Biochemist: The target is a substrate-binding domain-containing protein from Pseudomonadota, with this sequence: LISDLVITMPDAASLQLGRYALNEILLRQPELDAVICSHEEIALGIMFECQRRLLKIPGNIAVACLDGSDSCDQTHPTLTSIRIDYKKMGIETGKLLIGLLNNNHDESEESRIVQFNYQIELRQST

The starting design is an 81-residue minibinder: SRSGAREKIVELFVEGDLDRIVRERLGAFFLAELEKEAGERFSESERRRLPKEAFDLAREILEALWERAAADLRRILAEPR

Where do they meet?

Structural biologist: The binder's strand, Lys8 to Ala-sized or larger residues through Val14, needs placing first: it runs between the target's strands around Ile7 and Ile36. Its first helix follows the target's helix from Tyr86 to Asn102, and its second reaches the target's Phe116, Tyr118 and Ile120. All structures and outcomes here are computed predictions, not measurements. Each variant is compared with the template, the best design so far.

Biochemist: The binder's Arg6 hydrogen-bonds to the target's backbone at Asp33 and Pro58, and its Leu62 rests on the target's Met89. Would tyrosine in place of Arg6, with glutamate in place of Leu62, strengthen the grip?

Structural biologist: No, the predicted grip weakens. Tyr6 reaches the target's Thr126 but loses those hydrogen bonds, while Glu62 leaves Met89. Trading a hydrophobic contact for a charge may be costly, though either substitution could be responsible.

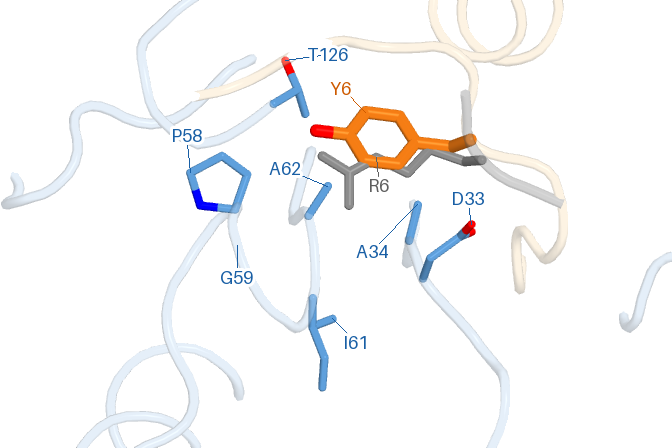
Tyrosine in place of Arg6 near the target's Asp33 and Thr126, with the old side chain gray, the new one orange and target residues blue. Only one of the repeated predictions is pictured each time, with dashes for its possible hydrogen bonds; only those that persist from model to model count as bonds in the text.

Biochemist: The binder's Phe29 touches the target's Tyr86, Lys87 and Gly90, and its Leu57 touches Thr93, Leu96 and Leu97. Is valine in place of Phe29, with glutamine in place of Leu57, better or worse?

Structural biologist: Neither; predicted binding is about the same. Val29 exchanges the target's Tyr86 for Ile91, and Gln57 only grazes the surface. Neither original side chain seems indispensable.

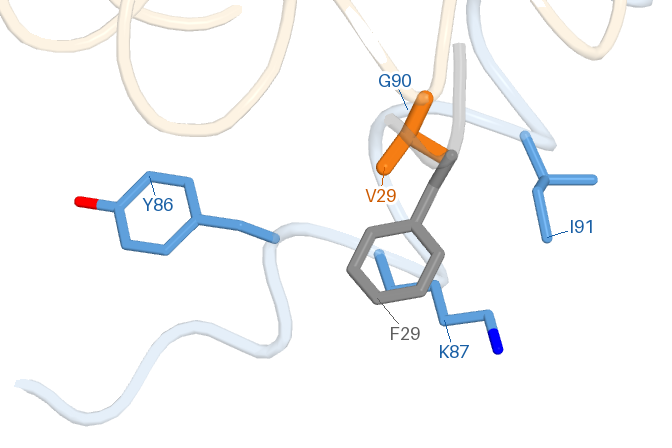
Valine in place of Phe29, beside the target's Tyr86, Lys87, Gly90 and Ile91.

Biochemist: The binder's Val14 contacts the target's Ala12, Ala13 and Ile42, and its backbone bonds to Ser38. What would you expect from alanine in place of Val14?

Structural biologist: Expect stronger binding, probably. Ala14 keeps all of that except Ile42, which the binder's Leu12 picks up. The binder's Phe13 and Glu15 also gain the target's Thr8 and Pro10, so a smaller side chain may let the strand settle better. This variant becomes the template.

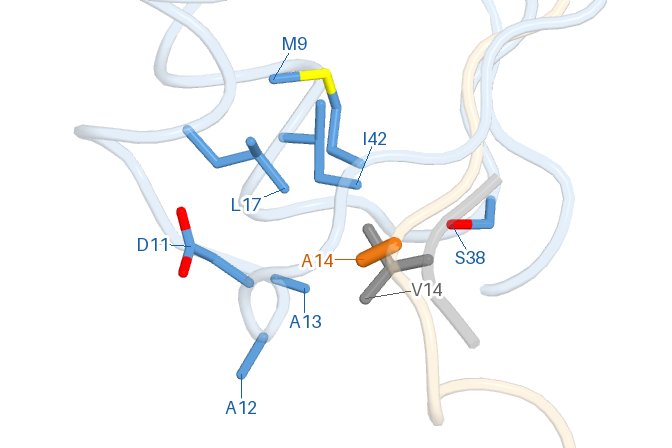
Alanine in place of Val14, near the target's Ala12, Ala13, Ser38 and Ile42.

Biochemist: Besides its hydrogen bonds, the binder's Arg6 lies against the target's Asp33, Ala34 and Ala62; its Glu37 touches the target's Ile98. How do valine in place of Arg6 and valine in place of Glu37 affect complex formation?

Structural biologist: They are predicted to leave it essentially unaffected. Val6 keeps only a contact with Asp33, and Val37 still meets Ile98. Arginine's hydrogen bonds therefore look dispensable, at least in this pairing.

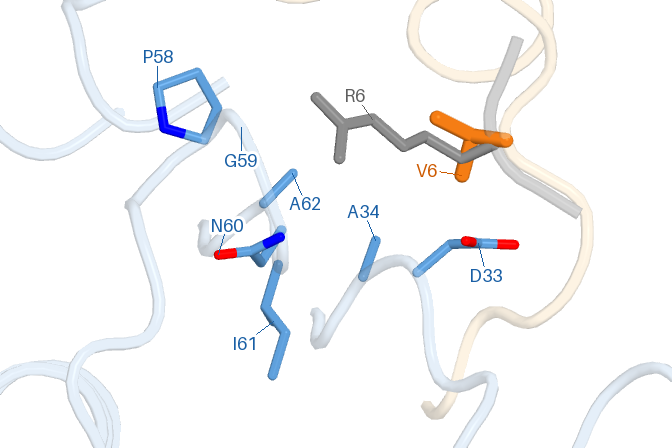
Valine in place of Arg6, near the target's Asp33, Ala34 and Pro58.

Biochemist: The binder's Glu11 pairs its backbone with the target's Leu5 and Ile7. Its Leu12 pairs with Ile36 and Ser38, and nestles among Ile7, Ala21, Val35 and Ile42. What's the likely effect of arginine in place of Glu11 and aspartate in place of Leu12?

Structural biologist: Likely a large loss in binding. Both positions lose their backbone pairing and scarcely meet the target. A carboxylate is poorly suited to that hydrophobic pocket, so I suspect Asp12, but Arg11 may contribute.

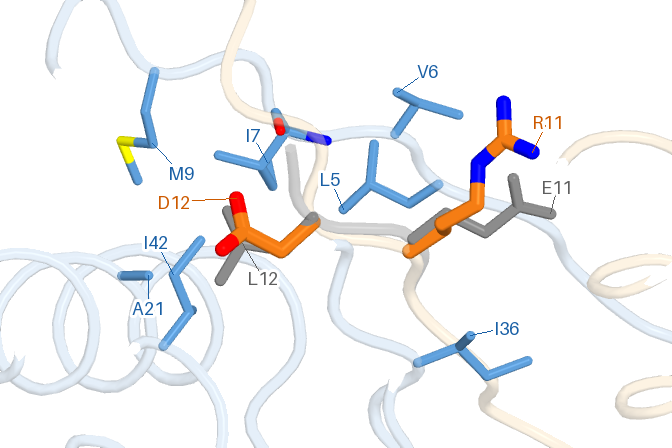
Arginine in place of Glu11 and aspartate in place of Leu12, among the target's Leu5, Ile7, Ala21 and Ile36.

Biochemist: The binder's Asp17 hydrogen-bonds to the target's Ser38. Would glutamate in place of Asp17 tighten the hold?

Structural biologist: No, modelled binding stays roughly where it was. Glu17 touches the target's Ser38 and His39 without that bond, while the binder's Arg20 gains a salt bridge to the target's Asp67, perhaps compensating.

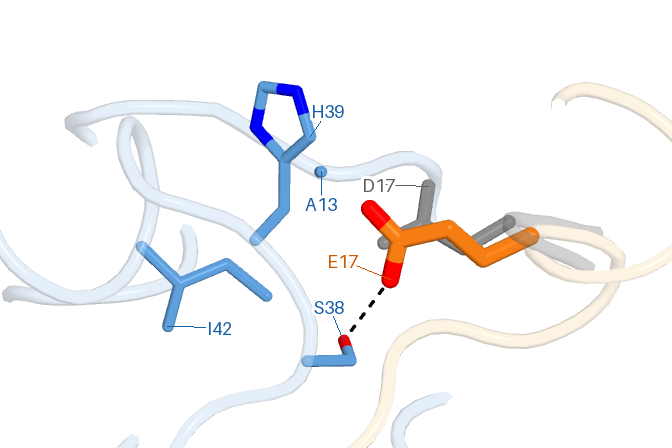
Glutamate in place of Asp17, beside the target's Ser38 and His39.

Biochemist: The binder's Lys8 lies against the target's Glu31 and Leu32, and its Phe13 against Val6, Thr8, Ser38 and Leu66. Before I order methionine in place of Lys8 with serine in place of Phe13, is it better or worse?

Structural biologist: About the same, by prediction. Met8 adds the target's Ile2 and Gln29; Ser13 gives up the ring's packing but hydrogen-bonds to Thr8. Both retain their backbone pairing, which may matter more here than the side chains.

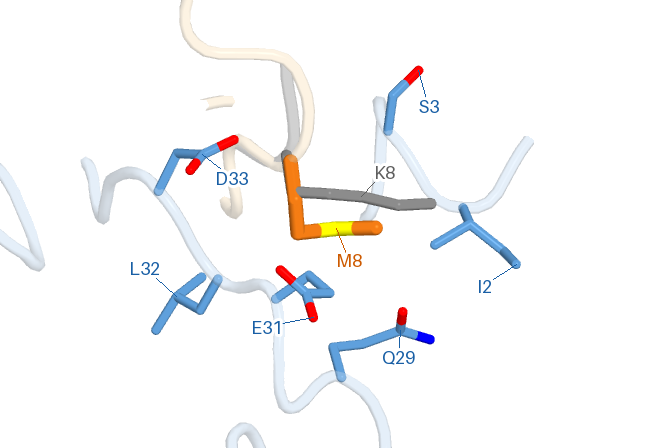
Methionine in place of Lys8, near the target's Ile2, Gln29, Glu31 and Leu32.

Biochemist: The binder's Ala14 sits by the target's Ala12, Ala13 and Ser38, and its Ala58 just brushes Thr93. What should I expect from glutamine in place of Ala14 and tyrosine in place of Ala58?

Structural biologist: Expect weaker binding, likely. Gln14 shifts to the target's Leu17 and loses the backbone bond to Ser38. Tyr58 wedges against the target's Tyr86, Met89, Gly90 and Thr93, while the binder's Leu26 loses Tyr86. Either position may be short of room.

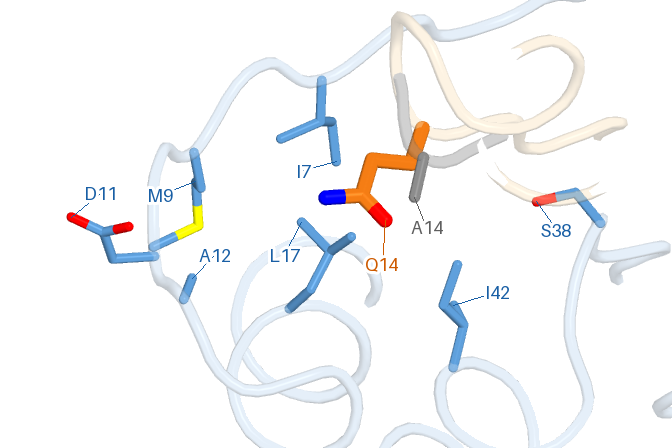
Glutamine in place of Ala14, near the target's Ala12, Leu17 and Ser38.

Biochemist: The binder's Ala69 touches the target's Ile82 and Tyr118, and its Asp72 hydrogen-bonds to that tyrosine. Predict the outcome of arginine in place of Ala69 and proline in place of Asp72.

Structural biologist: Complex formation is predicted to be strongly disfavoured. Arg69 puts a charge among the target's hydrophobic Leu66, Ile84 and Phe116. Pro72 loses the hydrogen bond, and proline tends to disrupt helices. Either could account for it.

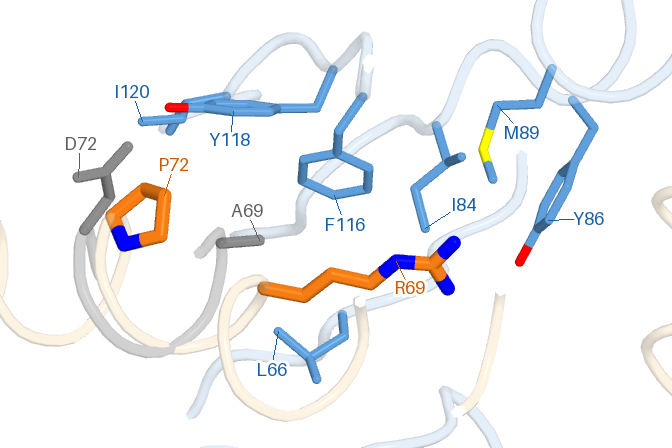
Arginine in place of Ala69 and proline in place of Asp72, near the target's Leu66, Ile84, Phe116 and Tyr118.

Biochemist: The side chain of the binder's Glu11 rests on the target's Val6. What's the likely effect of phenylalanine in place of Glu11?

Structural biologist: Likely no real change. Phe11 keeps the backbone pairing and adds the target's Ile36, although the binder's Arg6 loses its hydrogen bonds. Position 11 apparently needs no negative charge.

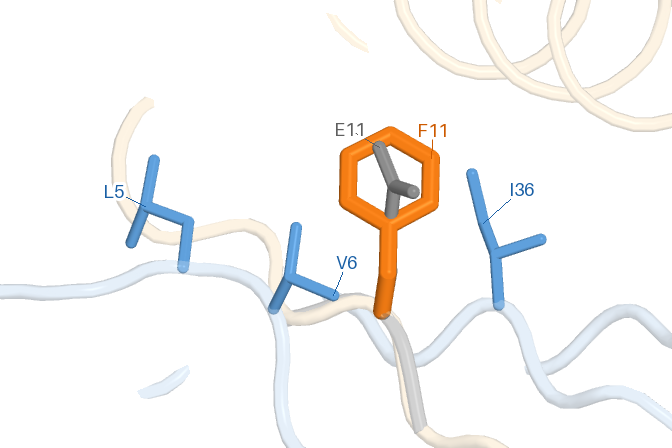
Phenylalanine in place of Glu11, beside the target's Leu5, Val6 and Ile36.

Biochemist: The binder's Phe29 now touches the target's Lys87 and Gly90, and its Arg68 hydrogen-bonds to Phe116 and Tyr118. Would tyrosine in place of Phe29, with lysine in place of Arg68, strengthen binding?

Structural biologist: No, the prediction hardly moves. Tyr29 keeps the same partners, and Lys68 holds the target's Tyr118 while losing the bond to the Phe116 backbone. That bond seems to contribute little.

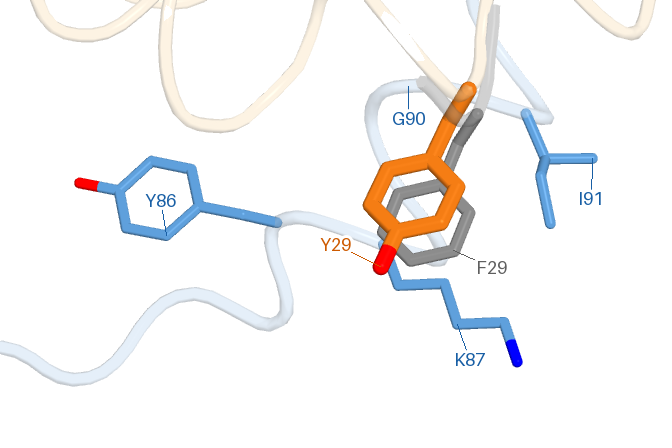
Tyrosine in place of Phe29, beside the target's Lys87 and Gly90.

Biochemist: The ring of the binder's Phe13 sits among the target's Val6, Thr8, Ser38 and Leu66. Is tyrosine in place of Phe13 better or worse?

Structural biologist: Neither; expected binding is much the same. Tyr13 reproduces those contacts, and its hydroxyl appears to find no hydrogen-bonding partner on the target.

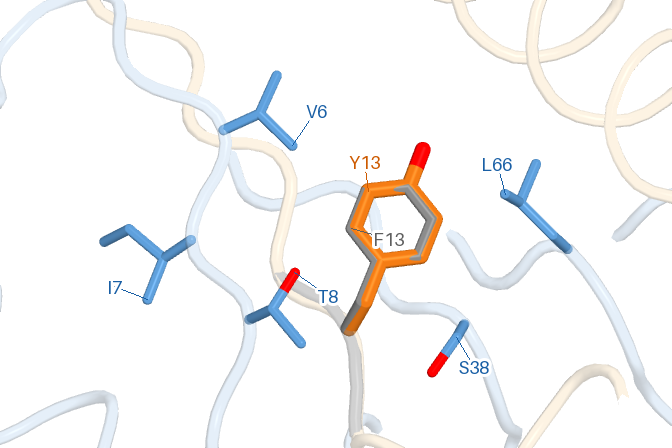
Tyrosine in place of Phe13, among the target's Val6, Thr8, Ser38 and Leu66.

Biochemist: The binder's Asp17 bonds to the target's Ser38, and its Leu26 lies on Tyr86, Met89 and Gly90. What would you expect from leucine in place of Asp17 and tyrosine in place of Leu26?

Structural biologist: Probably weaker binding. Leu17 trades the target's Ser38 for His39, and Tyr26 adds a hydrogen bond to Thr93. Glu17 lost the Ser38 bond harmlessly, so the cause may instead be leucine in a polar spot or crowding by tyrosine.

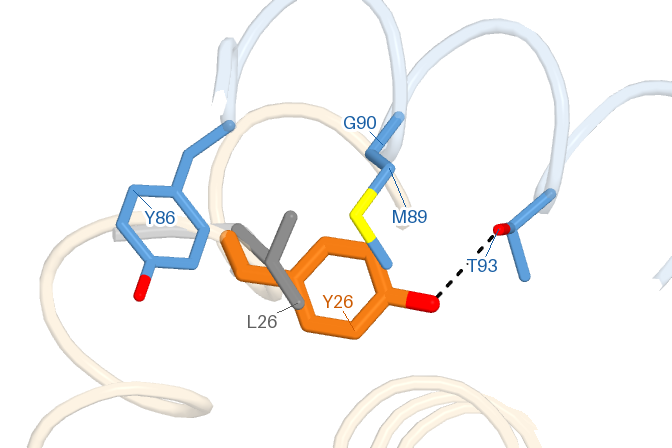
Tyrosine in place of Leu26, against the target's Tyr86, Met89, Gly90 and Thr93.

Biochemist: The binder's Arg41, in a loop, only skims the target's Ile98 and Asn102. How does histidine in place of Arg41 affect complex formation?

Structural biologist: It is predicted to make little difference. His41 just brushes Asn102, so this position is probably too peripheral to matter much.

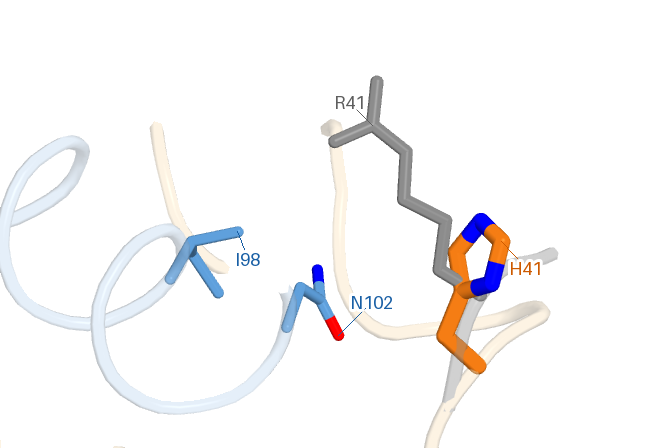
Histidine in place of Arg41, near the target's Ile98 and Asn102.

Biochemist: The binder's Ala58 makes only glancing contact with the target's Thr93. What's the likely effect of leucine in place of Ala58?

Structural biologist: Likely a loss in binding. Leu58 meets Thr93 more fully, but the binder's Asp17 loses its bond to the target's Ser38, and its Ile21 leaves the target's Asp67. Bulk here may shift the binder's seating, which would also fit the variant carrying Tyr58.

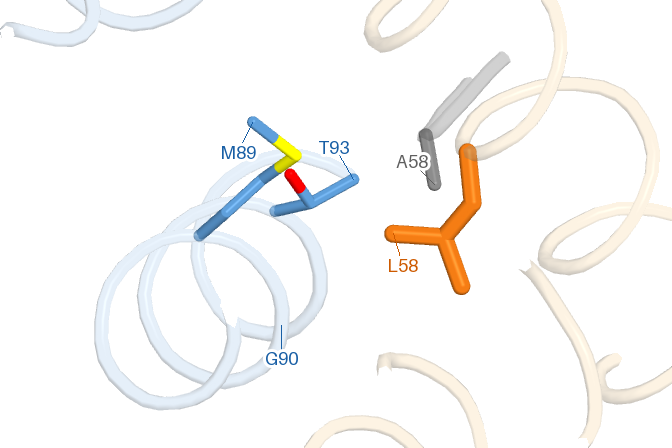
Leucine in place of Ala58, near the target's Met89, Gly90 and Thr93.

Biochemist: The backbone of the binder's Glu7 bonds to the target's Asp33, and its Ala70 lightly touches Ile36 and Leu66. Would valine in place of Glu7, with glycine in place of Ala70, improve the grip?

Structural biologist: No, the modelled grip is weaker. Val7 touches Asp33 without the bond, and the binder's Arg6 loses the target's Asp33 and Ala34. Gly70 keeps its faint contacts, but glycine may destabilize the helix. The two effects can't be separated.

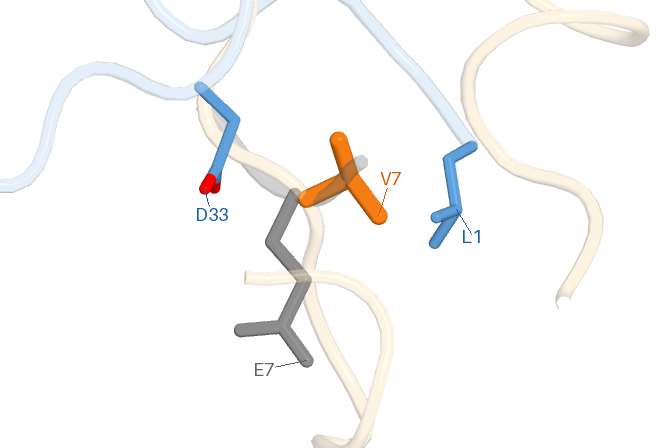
Valine in place of Glu7, near the target's Leu1 and Asp33.

Biochemist: The binder's Leu73 fits among the target's Ile36, Ile82 and Ile120. Does phenylalanine in place of Leu73 bind better or worse?

Structural biologist: Worse; predicted binding drops. Phe73 keeps those partners and adds the target's Ala64, Leu66, Thr80 and Ser81. The contacts don't explain the drop, though the ring may be too large to fit comfortably.

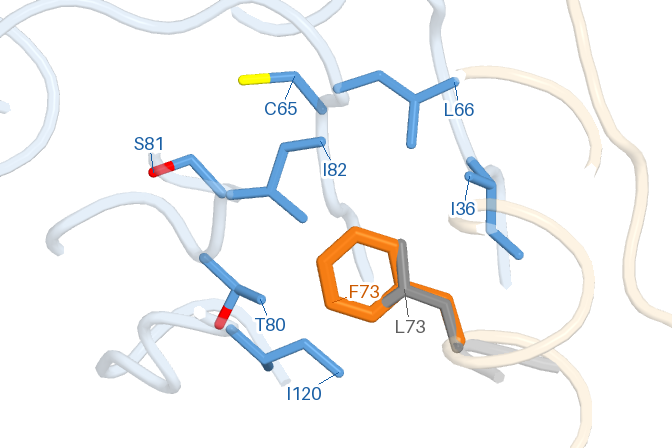
Phenylalanine in place of Leu73, among the target's Ile36, Leu66, Ile82 and Ile120.

Biochemist: The binder's Val10 sits against the target's Leu5, Ile7, Ile25 and Leu32. What would you expect from isoleucine in place of Val10?

Structural biologist: Expect roughly unchanged binding. Ile10 loses Leu5 but keeps the others, along with backbone pairing to the target's Ala34 and Ile36. Both residues are branched hydrophobics that favor strands, which probably makes them interchangeable.

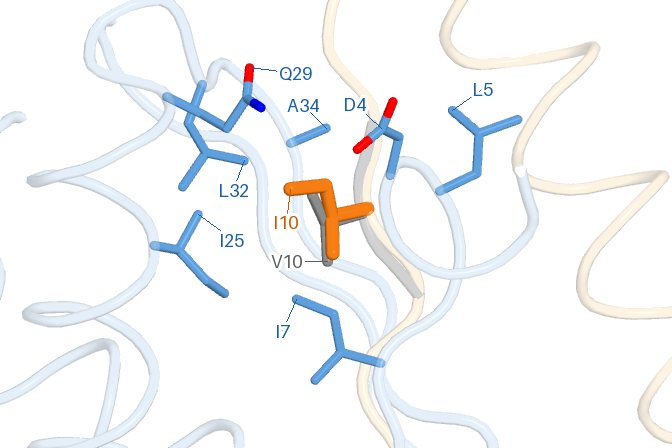
Isoleucine in place of Val10, among the target's Leu5, Ile7, Ile25 and Leu32.

Biochemist: The binder's Arg6 bonds to the target's backbone at Asp33 and Pro58, and its Ile61 touches Met89 and Phe116. Predict the outcome of lysine in place of Arg6 and asparagine in place of Ile61.

Structural biologist: Complex formation is predicted to be favoured, and this becomes the template. Lys6 bonds to the target's backbone at Pro58 and Gly59. Asn61 bonds to the backbone of the target's Arg112 and Val114, while the binder's Glu60 gains a salt bridge to Arg112. Asparagine's amide suits exposed backbone and may secure this edge, but neither substitution can take the credit alone.

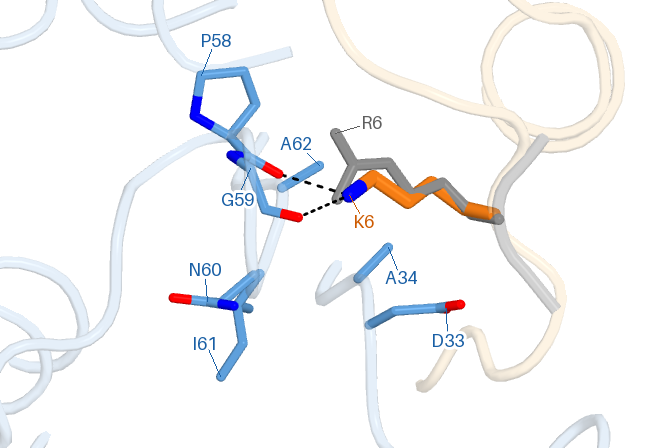
Lysine in place of Arg6, near the target's Asp33, Pro58 and Gly59.

Biochemist: Which design is best overall?

Structural biologist: The one carrying Lys6, Ala14 and Asn61. It is predicted to bind far better than the starting design, with a confidently modelled interface. Its sequence is: SRSGAKEKIVELFAEGDLDRIVRERLGAFFLAELEKEAGERFSESERRRLPKEAFDLARENLEALWERAAADLRRILAEPR

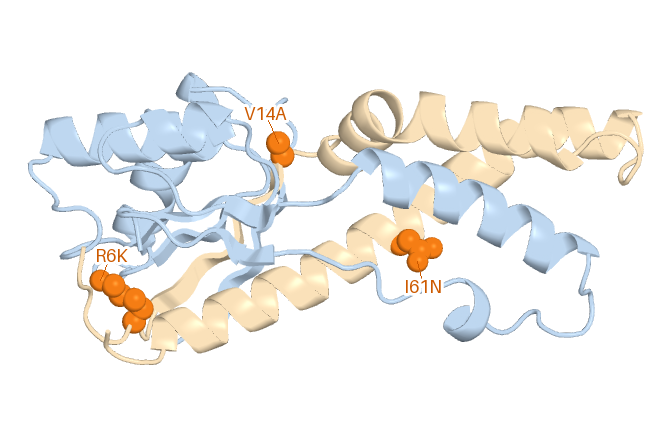
The final complex, with the target pale blue, the binder pale orange and side chains that differ from the start as orange spheres.

Biochemist: So what does this target want from a binder?

Structural biologist: The predictions favor a binder strand that pairs its backbone with both of the target's flanking strands. It does well with valine or isoleucine at position 10, leucine in the hydrophobic pocket at 12, and a small alanine at 14. Positions 8, 11 and 13 tolerate quite different side chains while that pairing holds.

On the binder's helices, they favor keeping Leu26 and Leu62 by the target's Met89, small residues at 58 and 69, Asp72 by the target's Tyr118, and leucine at 73. Asn61 together with Lys6 supplies hydrogen bonds to the target's backbone. Positions 29 and 41 look permissive.

Avoid bulk at 58 and 73, where added contacts come with weaker predicted binding. Charges at the hydrophobic sites around 12, 62 and 69, and proline or glycine in the second helix, also look unfavorable, although that evidence comes only from paired substitutions.